Interviewer: What surface does this nanobody cover?

Designer: A patch of helices and loops on a winged helix-turn-helix transcriptional regulator from Pseudomonadota. Every structure and binding effect we discuss is computed, not measured.

Interviewer: The target sequence is: MKAIAHPLRLKILCVLGEDQVSVQEIVEAVGTSQSNISQHLAILRDKGILSARKDANRVFYRVSDRRTLRLILLMREVFCGIPAPT

The starting nanobody, our first parent sequence, is: QVQLVESGGGSVQPGESLRLSCQASGRLRAFIAVAWYRQAPGKQRELVARILIGGSTDYGDSAWGRFTISRDNTRNTVYLQMTSLNVEDTAVYYCNGYKFSSGDDVDVVAYWGRGTQVTVSS

Structure prediction before any mutation:
């Protein structure tokens, strides 16, 4: 949980959700530099929270830690600011 | 400011299909979620469908099995394909998008289109 307490890492996790998302898409959604995003992605990967996959010249990330994924999906409004359905 | 513009509404007969479009004036990829809501006269606005930036989708109870949300990032457009329409689907359909607010928090800012009327009548 401590690895995801940083606001920028929380935004990254919200963007990922249960999907695979490219680094470029993460950068566009979060709105900071690619180097800054890559540093946080590396931290989350090194802690086993994310995994990376290369496809041609693009790198995709997904949440691989099941506890973190369950937390994101359960608490999406609180952690991500996305309103609950209806 | 980013704008969302709906199109594709109109009058159809029960059982027919209709596709709604929501075009973003900026980059669609900047939205973390894009959704369709609808509001019929005398009813509360309700979620119809939502698509997240990574492709995951959520559907409201009224849309289950009949409607499909999809996204085309090249055209900066989100679609709602509606099939097997009935008179209870008559409503104004609104496009809605969320972006992260600026700063260090994880809050979002909502953007709404003006809506497009769908009327289903025999």
């Amino acid at each position: 949980m401590k690895a995801i307490a940083h606001p920028l890492r929380l935004k990254i996790l919200c963007v990922l959700g249960e999907d695979q998302v490219s680094v470029q898409e993460i950068v566009e959604a979060v709105g900071t530099s690619q180097s800054n995003i890559s540093q946080h992605l590396a931290i989350l990967r090194d802690k086993g929270i994310l995994s990376a996959r290369k496809d041609a010249n693009r790198v995709f990330y997904r949440v691989s830690d099941r506890r973190t994924l369950r937390l994101i999906l359960l608490m999406r409004e609180v952690f991500c600011g996305i309103p609950a359905p209806t | 400011q980013v704008q969302l513009v709906e199109s594709g509404g109109g009058s159809v007969q029960p059982g027919e299909s209709l596709r709604l479009s929501c075009q973003a004036s900026g980059r669609l990829r900047a939205f973390i979620a894009v959704a369709w809501y609808r509001q019929a006269p005398g009813k509360q606005r309700e979620l119809v469908a939502r698509i997240l930036i990574g492709g995951s989708t959520d559907y409201g109870d009224s849309a289950w099995g009949r409607f499909t949300i999809s996204r085309d990032n090249t055209r900066n457009t989100v679609y709602l394909q509606m099939t097997s329409l009935n008179v209870e689907d008559t409503a104004v359909y609104y496009c809605n998008g969320y972006k992260f607010s600026s700063g260090d928090d994880v809050d979002v800012v909502a953007y709404w289109g003006r809506g497009t009327q769908v009327t289903v009548s025999s």

Numbering is sequential, without an antibody scheme. Consider lysine in place of the binder's Gly54. Does it raise, lower, or preserve binding?

Designer: It sharply lowers predicted binding. This CDR2 glycine grazes target Asp19, Gln20 and Val21. With lysine, no reliable pose emerges, perhaps because a side chain fits poorly here.

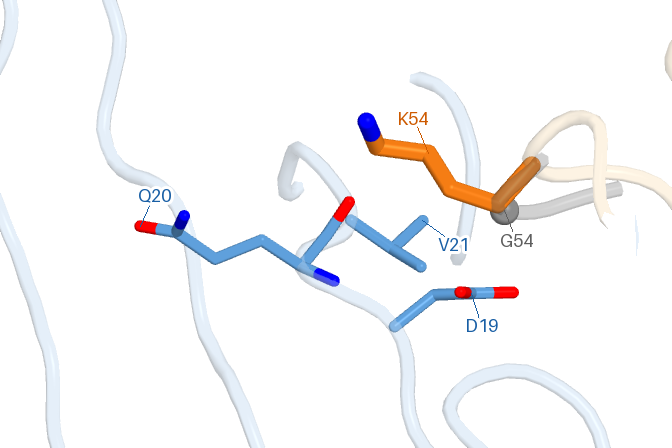
Lysine (orange) replaces Gly54 (gray) beside target Asp19, Gln20 and Val21 (blue). The close-ups each come from a single predicted structure, whose polar contacts are dashed; the text follows the consensus of the predictions, so the two can differ.

Interviewer: Do leucine in place of Arg29 and asparagine in place of Ser56 weaken or strengthen binding?

Designer: They weaken it, in the prediction. Arg29 in CDR1 forms a salt bridge with target Glu28, and Ser56 in CDR2 hydrogen-bonds to target Asp19. The new pose is too uncertain to explain the loss.

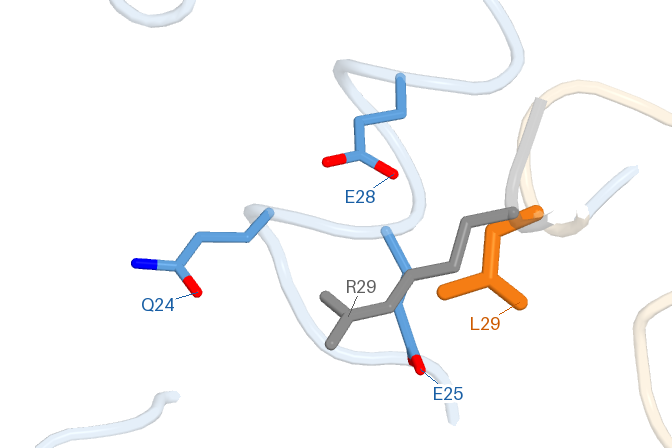
Leucine replaces Arg29 near target Glu25 and Glu28.

Interviewer: Is glutamine in place of Asp105, with isoleucine in place of Val108, an upgrade?

Designer: More of a predicted sidegrade. In CDR3, position 105 loses its backbone hydrogen bond to target Lys11, while isoleucine rests on target Gly81 just as valine does.

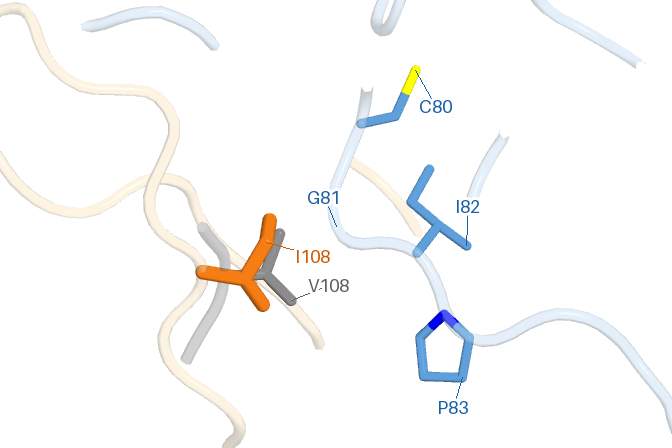
Isoleucine replaces Val108 near target Gly81.

Interviewer: Consider alanine in place of Gly54, leucine in place of Ser56 and tryptophan in place of Phe100. What happens?

Designer: Predicted binding falls, and the pose is unreliable. Leucine lacks the hydroxyl that serine offers target Asp19, and tryptophan enlarges CDR3's ring against target Lys11, Val15 and Val30, but no single substitution can be blamed.

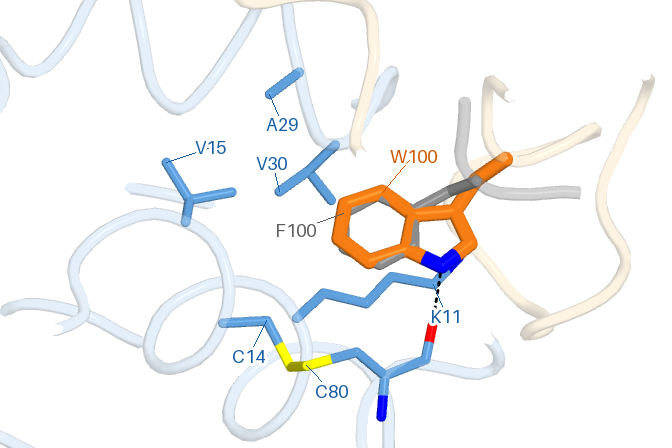
Tryptophan replaces Phe100 near target Lys11, Val15 and Val30.

Interviewer: Do serine in place of Arg29 and glutamate in place of Tyr98 weaken or strengthen binding?

Designer: Neither; modelled binding is steady. Serine swaps the salt bridge to target Glu28 for a hydrogen bond. Glutamate gives up tyrosine's packing on target Pro83, but binder Arg50 now packs there, possibly compensating.

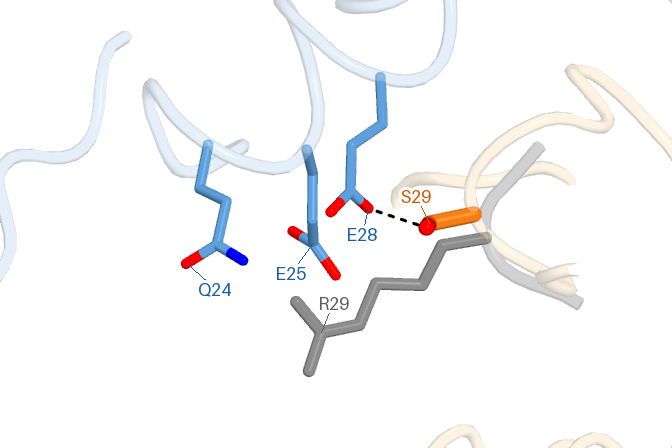
Serine replaces Arg29 near target Glu28.

Interviewer: Is lysine in place of Tyr98, with tryptophan in place of Phe100, an upgrade?

Designer: No, a computed sidegrade. Lysine keeps the contact with target Pro83, and the larger ring also reaches target Cys14 and Ala29. Binder Val106, however, leaves target Leu10 and Lys11, which may offset that gain.

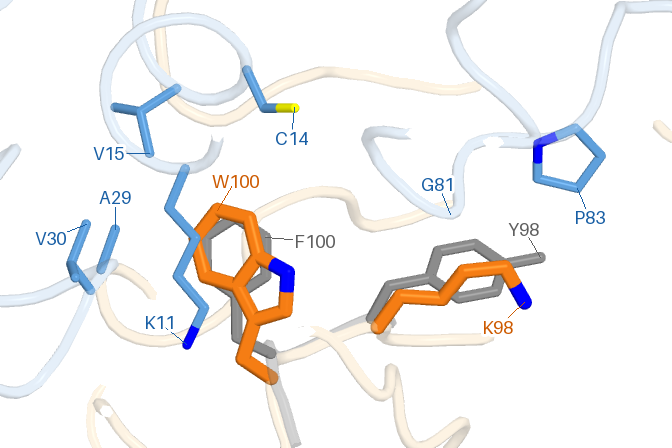
Lysine and tryptophan replace Tyr98 and Phe100 near target Lys11, Cys14 and Pro83.

Interviewer: Consider tyrosine in place of Ile53 and tryptophan in place of Tyr98. Does binding rise, fall or hold?

Designer: It is predicted to fall. Tyr53 keeps isoleucine's contact with target Val15 and adds Val21, Glu25 and Ala29, while Trp98 loses target Pro83. Broader contact at one position doesn't guarantee a better design.

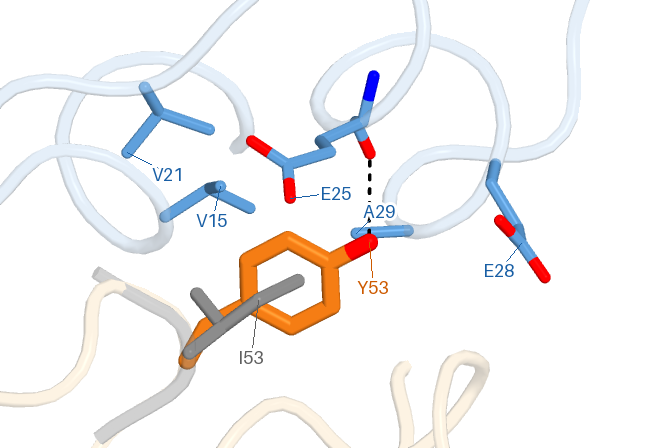
Tyrosine replaces Ile53 near target Val15, Val21 and Glu25.

Interviewer: Do glutamine in place of Arg29 and threonines in place of Ser56 and Phe100 weaken or strengthen binding?

Designer: They weaken modelled binding. Thr56 still bonds to target Asp19, but position 29 loses its salt bridge. Thr100 trades aromatic packing for a hydrogen bond to target Ala29's backbone, plausibly a poor exchange on a greasy patch.

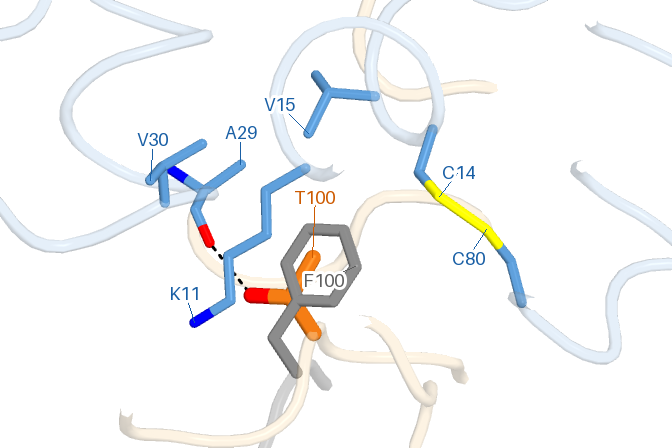
Threonine replaces Phe100 near target Val15, Ala29 and Val30.

Interviewer: Is alanine in place of Arg29, with proline in place of Asp105, an upgrade?

Designer: No, a predicted sidegrade. Alanine touches target Glu28 without a salt bridge, and binder positions 103 and 105 lose their backbone bonds to target Lys11. Wider packing by binder Phe100 may compensate.

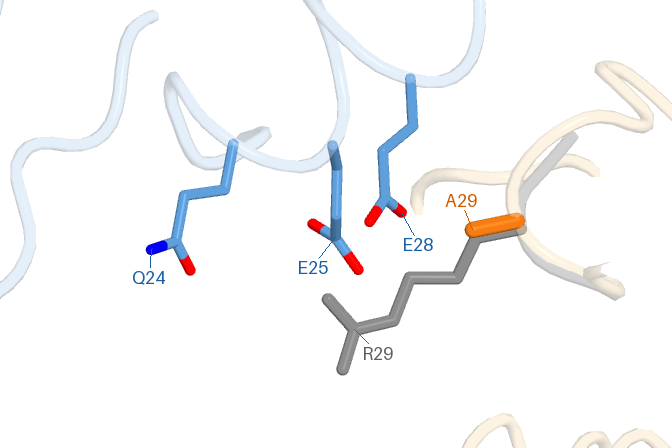
Alanine replaces Arg29 near target Glu28.

Interviewer: Consider aspartate in place of Gly54, arginine in place of Gly55 and isoleucine in place of Val108. Where does binding go?

Designer: Far down, in the prediction, with no dependable pose. Gly55's backbone normally bonds to target Asp19. Since Ile108 appears tolerated in an earlier design, I suspect the loop needs its glycines' smallness or flexibility.

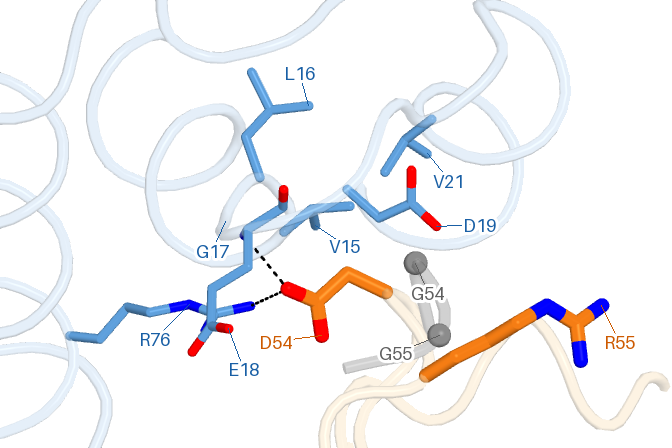
Aspartate and arginine replace Gly54 and Gly55 near target Glu18, Asp19 and Val21.

Interviewer: Does phenylalanine in place of Leu52 weaken or strengthen binding?

Designer: It strengthens predicted binding, and this becomes the parent sequence. Leucine in CDR2 only brushes target Asp19 and Arg76. Phenylalanine settles against Arg76, probably because a broad ring suits arginine's long, flat-ended side chain.

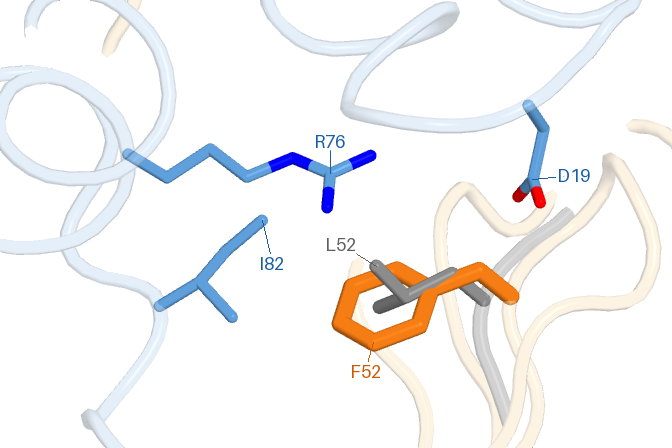
Phenylalanine replaces Leu52 near target Asp19, Arg76 and Ile82.

Interviewer: Is isoleucine in place of Ala30, with valine in place of Ile53, an upgrade?

Designer: Yes, a computed upgrade, and both join the parent sequence. Position 30 still only skims target Glu28 and Ala29. Position 53 shifts from target Glu25 to Val15, perhaps a better hydrophobic match, though the credit can't be divided.

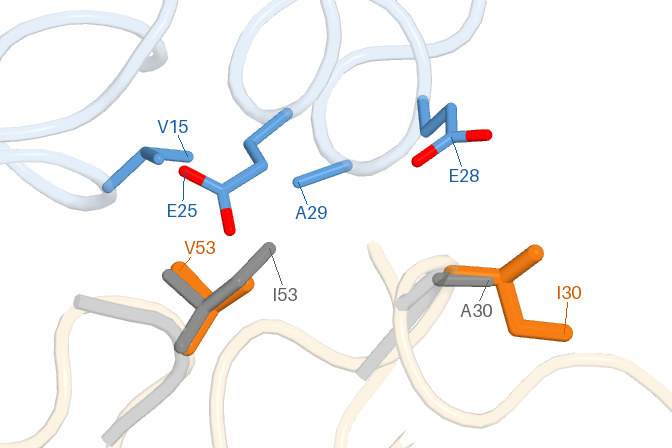
Isoleucine and valine replace Ala30 and Ile53 near target Val15, Glu25 and Glu28.

Interviewer: Consider alanine in place of Arg29, glutamate in place of Asp58 and lysine in place of Tyr98. Do they raise, lower, or preserve binding?

Designer: They raise modelled binding, so all three carry forward. The longer Glu58 reaches target Pro85, where aspartate has no lasting contact. Lys98 keeps target Pro83, and alanine keeps target Glu28 without the salt bridge. Binder Phe100 loses some packing, so the contacts explain this only partly.

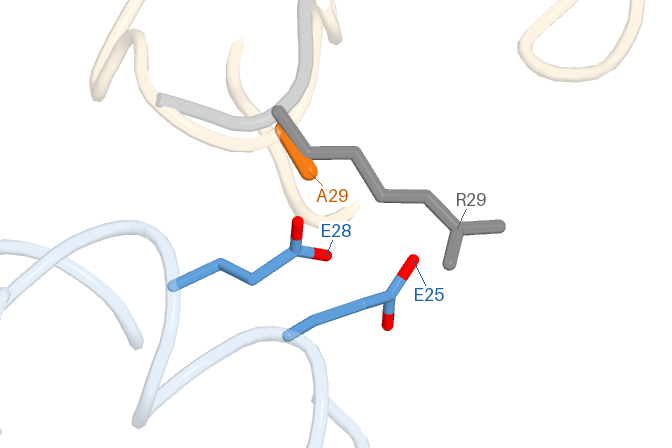
Alanine replaces Arg29 near target Glu25 and Glu28.

Interviewer: Do methionine in place of Arg50, aspartate in place of Gly103 and isoleucine in place of Asp104 weaken or strengthen binding?

Designer: Neither, by prediction. Methionine keeps target Ile82 and trades a hydrogen bond to Pro83 for packing on Cys80. Position 103 loses its bond to target Lys11, and position 104 stays peripheral.

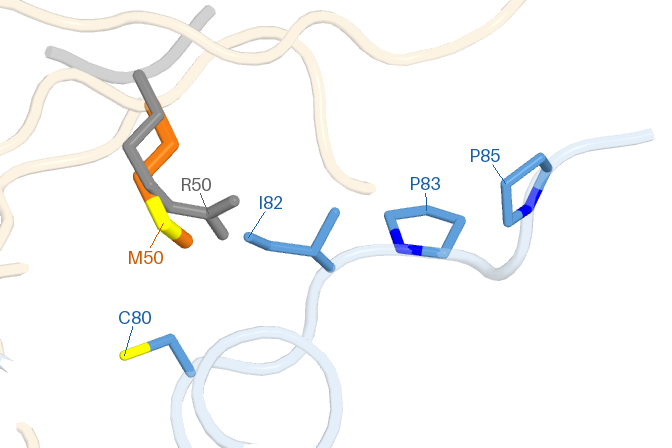
Methionine replaces Arg50 near target Cys80, Ile82 and Pro83.

Interviewer: Is proline in place of Asp105, with serine in place of Ala110, an upgrade?

Designer: Yes, a predicted upgrade, and both enter the parent sequence. Proline drops the backbone bond to target Lys11 and takes over binder Val106's packing on Leu10 and Lys11, while binder Ser101's backbone now bonds to that lysine. Position 110 has no consistent contact either way, though it could act indirectly.

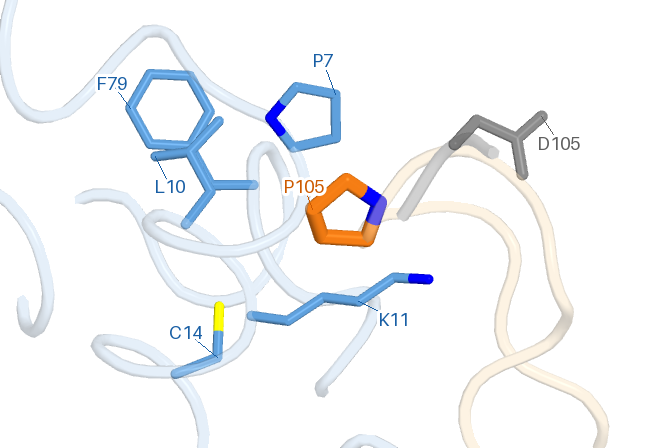
Proline replaces Asp105 near target Leu10 and Lys11, with the old binder laid onto the new pose.

Interviewer: Consider phenylalanine in place of Gly103 and arginine in place of Val108. How does binding respond?

Designer: Computed binding drops steeply. Arginine keeps target Gly81 and adds Phe79 and Cys80, but binder positions 101 and 103 lose their bonds to target Lys11, and binder Lys98 leaves target Ile82 and Pro83. The added bulk may displace CDR3.

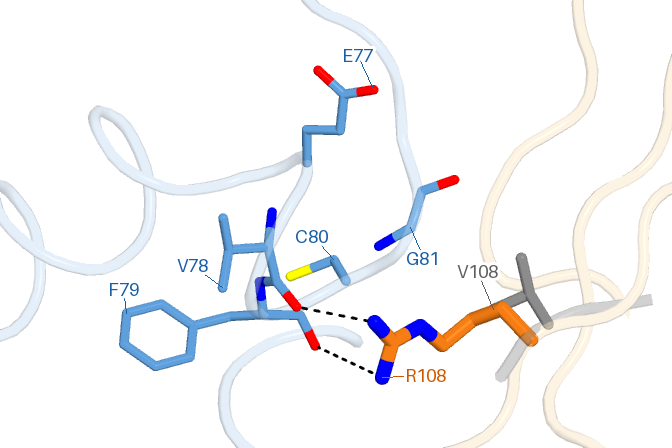
Arginine replaces Val108 near target Phe79, Cys80 and Gly81.

Interviewer: Does methionine in place of Phe52 weaken or strengthen binding?

Designer: Neither; predicted binding holds, and Phe52 stays. Methionine retains target Ile82 but loses Arg76, while binder Val106 regains its packing. The ring's contact with arginine therefore seems replaceable.

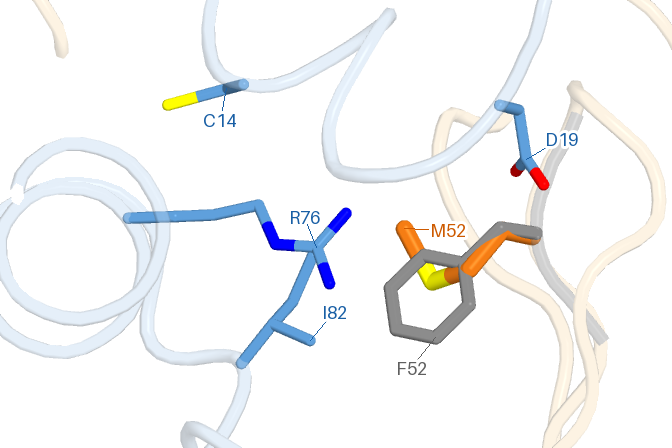
Methionine replaces Phe52 near target Arg76 and Ile82.

Interviewer: Is histidine in place of Arg27, with leucine in place of Glu58 and tryptophan in place of Phe100, an upgrade?

Designer: No, a large predicted downgrade. Histidine reduces the salt bridge with target Glu28 to a hydrogen bond, leucine keeps target Pro85, and tryptophan shifts from target Val30 toward Cys14 and Cys80. CDR3's backbone bonds to target Lys11 also disappear, so several causes are possible.

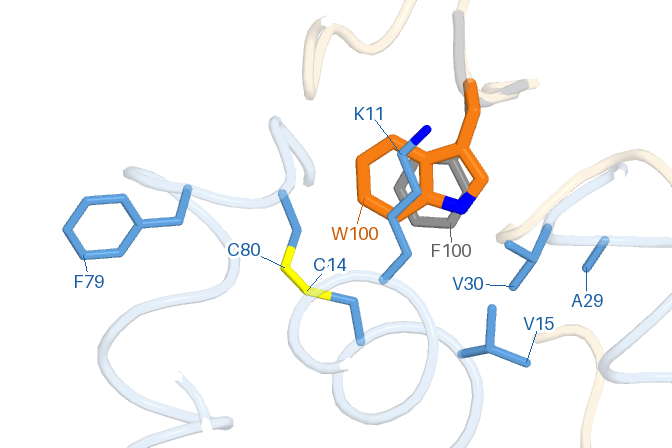
Tryptophan replaces Phe100 near target Lys11, Cys14 and Cys80.

Interviewer: Which design comes out best?

Designer: The one carrying Ala29, Ile30, Phe52, Val53, Glu58, Lys98, Pro105 and Ser110, predicted to bind far better than the start. Its sequence is: QVQLVESGGGSVQPGESLRLSCQASGRLAIFIAVAWYRQAPGKQRELVARIFVGGSTEYGDSAWGRFTISRDNTRNTVYLQMTSLNVEDTAVYYCNGKKFSSGDPVDVVSYWGRGTQVTVSS

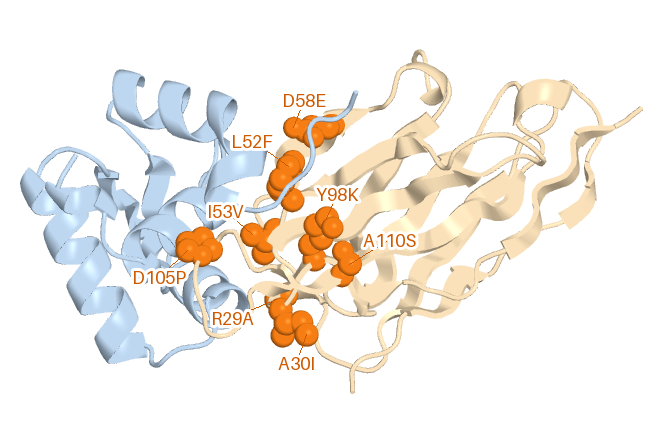
The final complex shows the target in pale blue, the binder in pale orange and the substituted side chains as orange spheres.

Interviewer: So what does this target want from a binder?

Designer: The predictions favor hydrophobic side chains of fitting size: phenylalanine or methionine at binder position 52 against target Ile82, Val53 against target Val15, and Phe100 and Pro105 around target Lys11. Along the target's tail, from Gly81 to Pro85, they favor packing by binder Ile32, Leu47 and Val108 and by the long side chains of Arg50, Glu58 and Lys98.

The favored polar contacts join binder Arg27 to target Glu28, binder Ser56 to target Asp19, and the CDR3 backbone to target Lys11. Binder position 29 can be small and uncharged.

The predictions argue against replacing Gly54. More tentatively, because these come with other substitutions, they disfavor replacing Gly55 or Ser56, shrinking Phe100, and adding bulk at positions 103 and 108 together.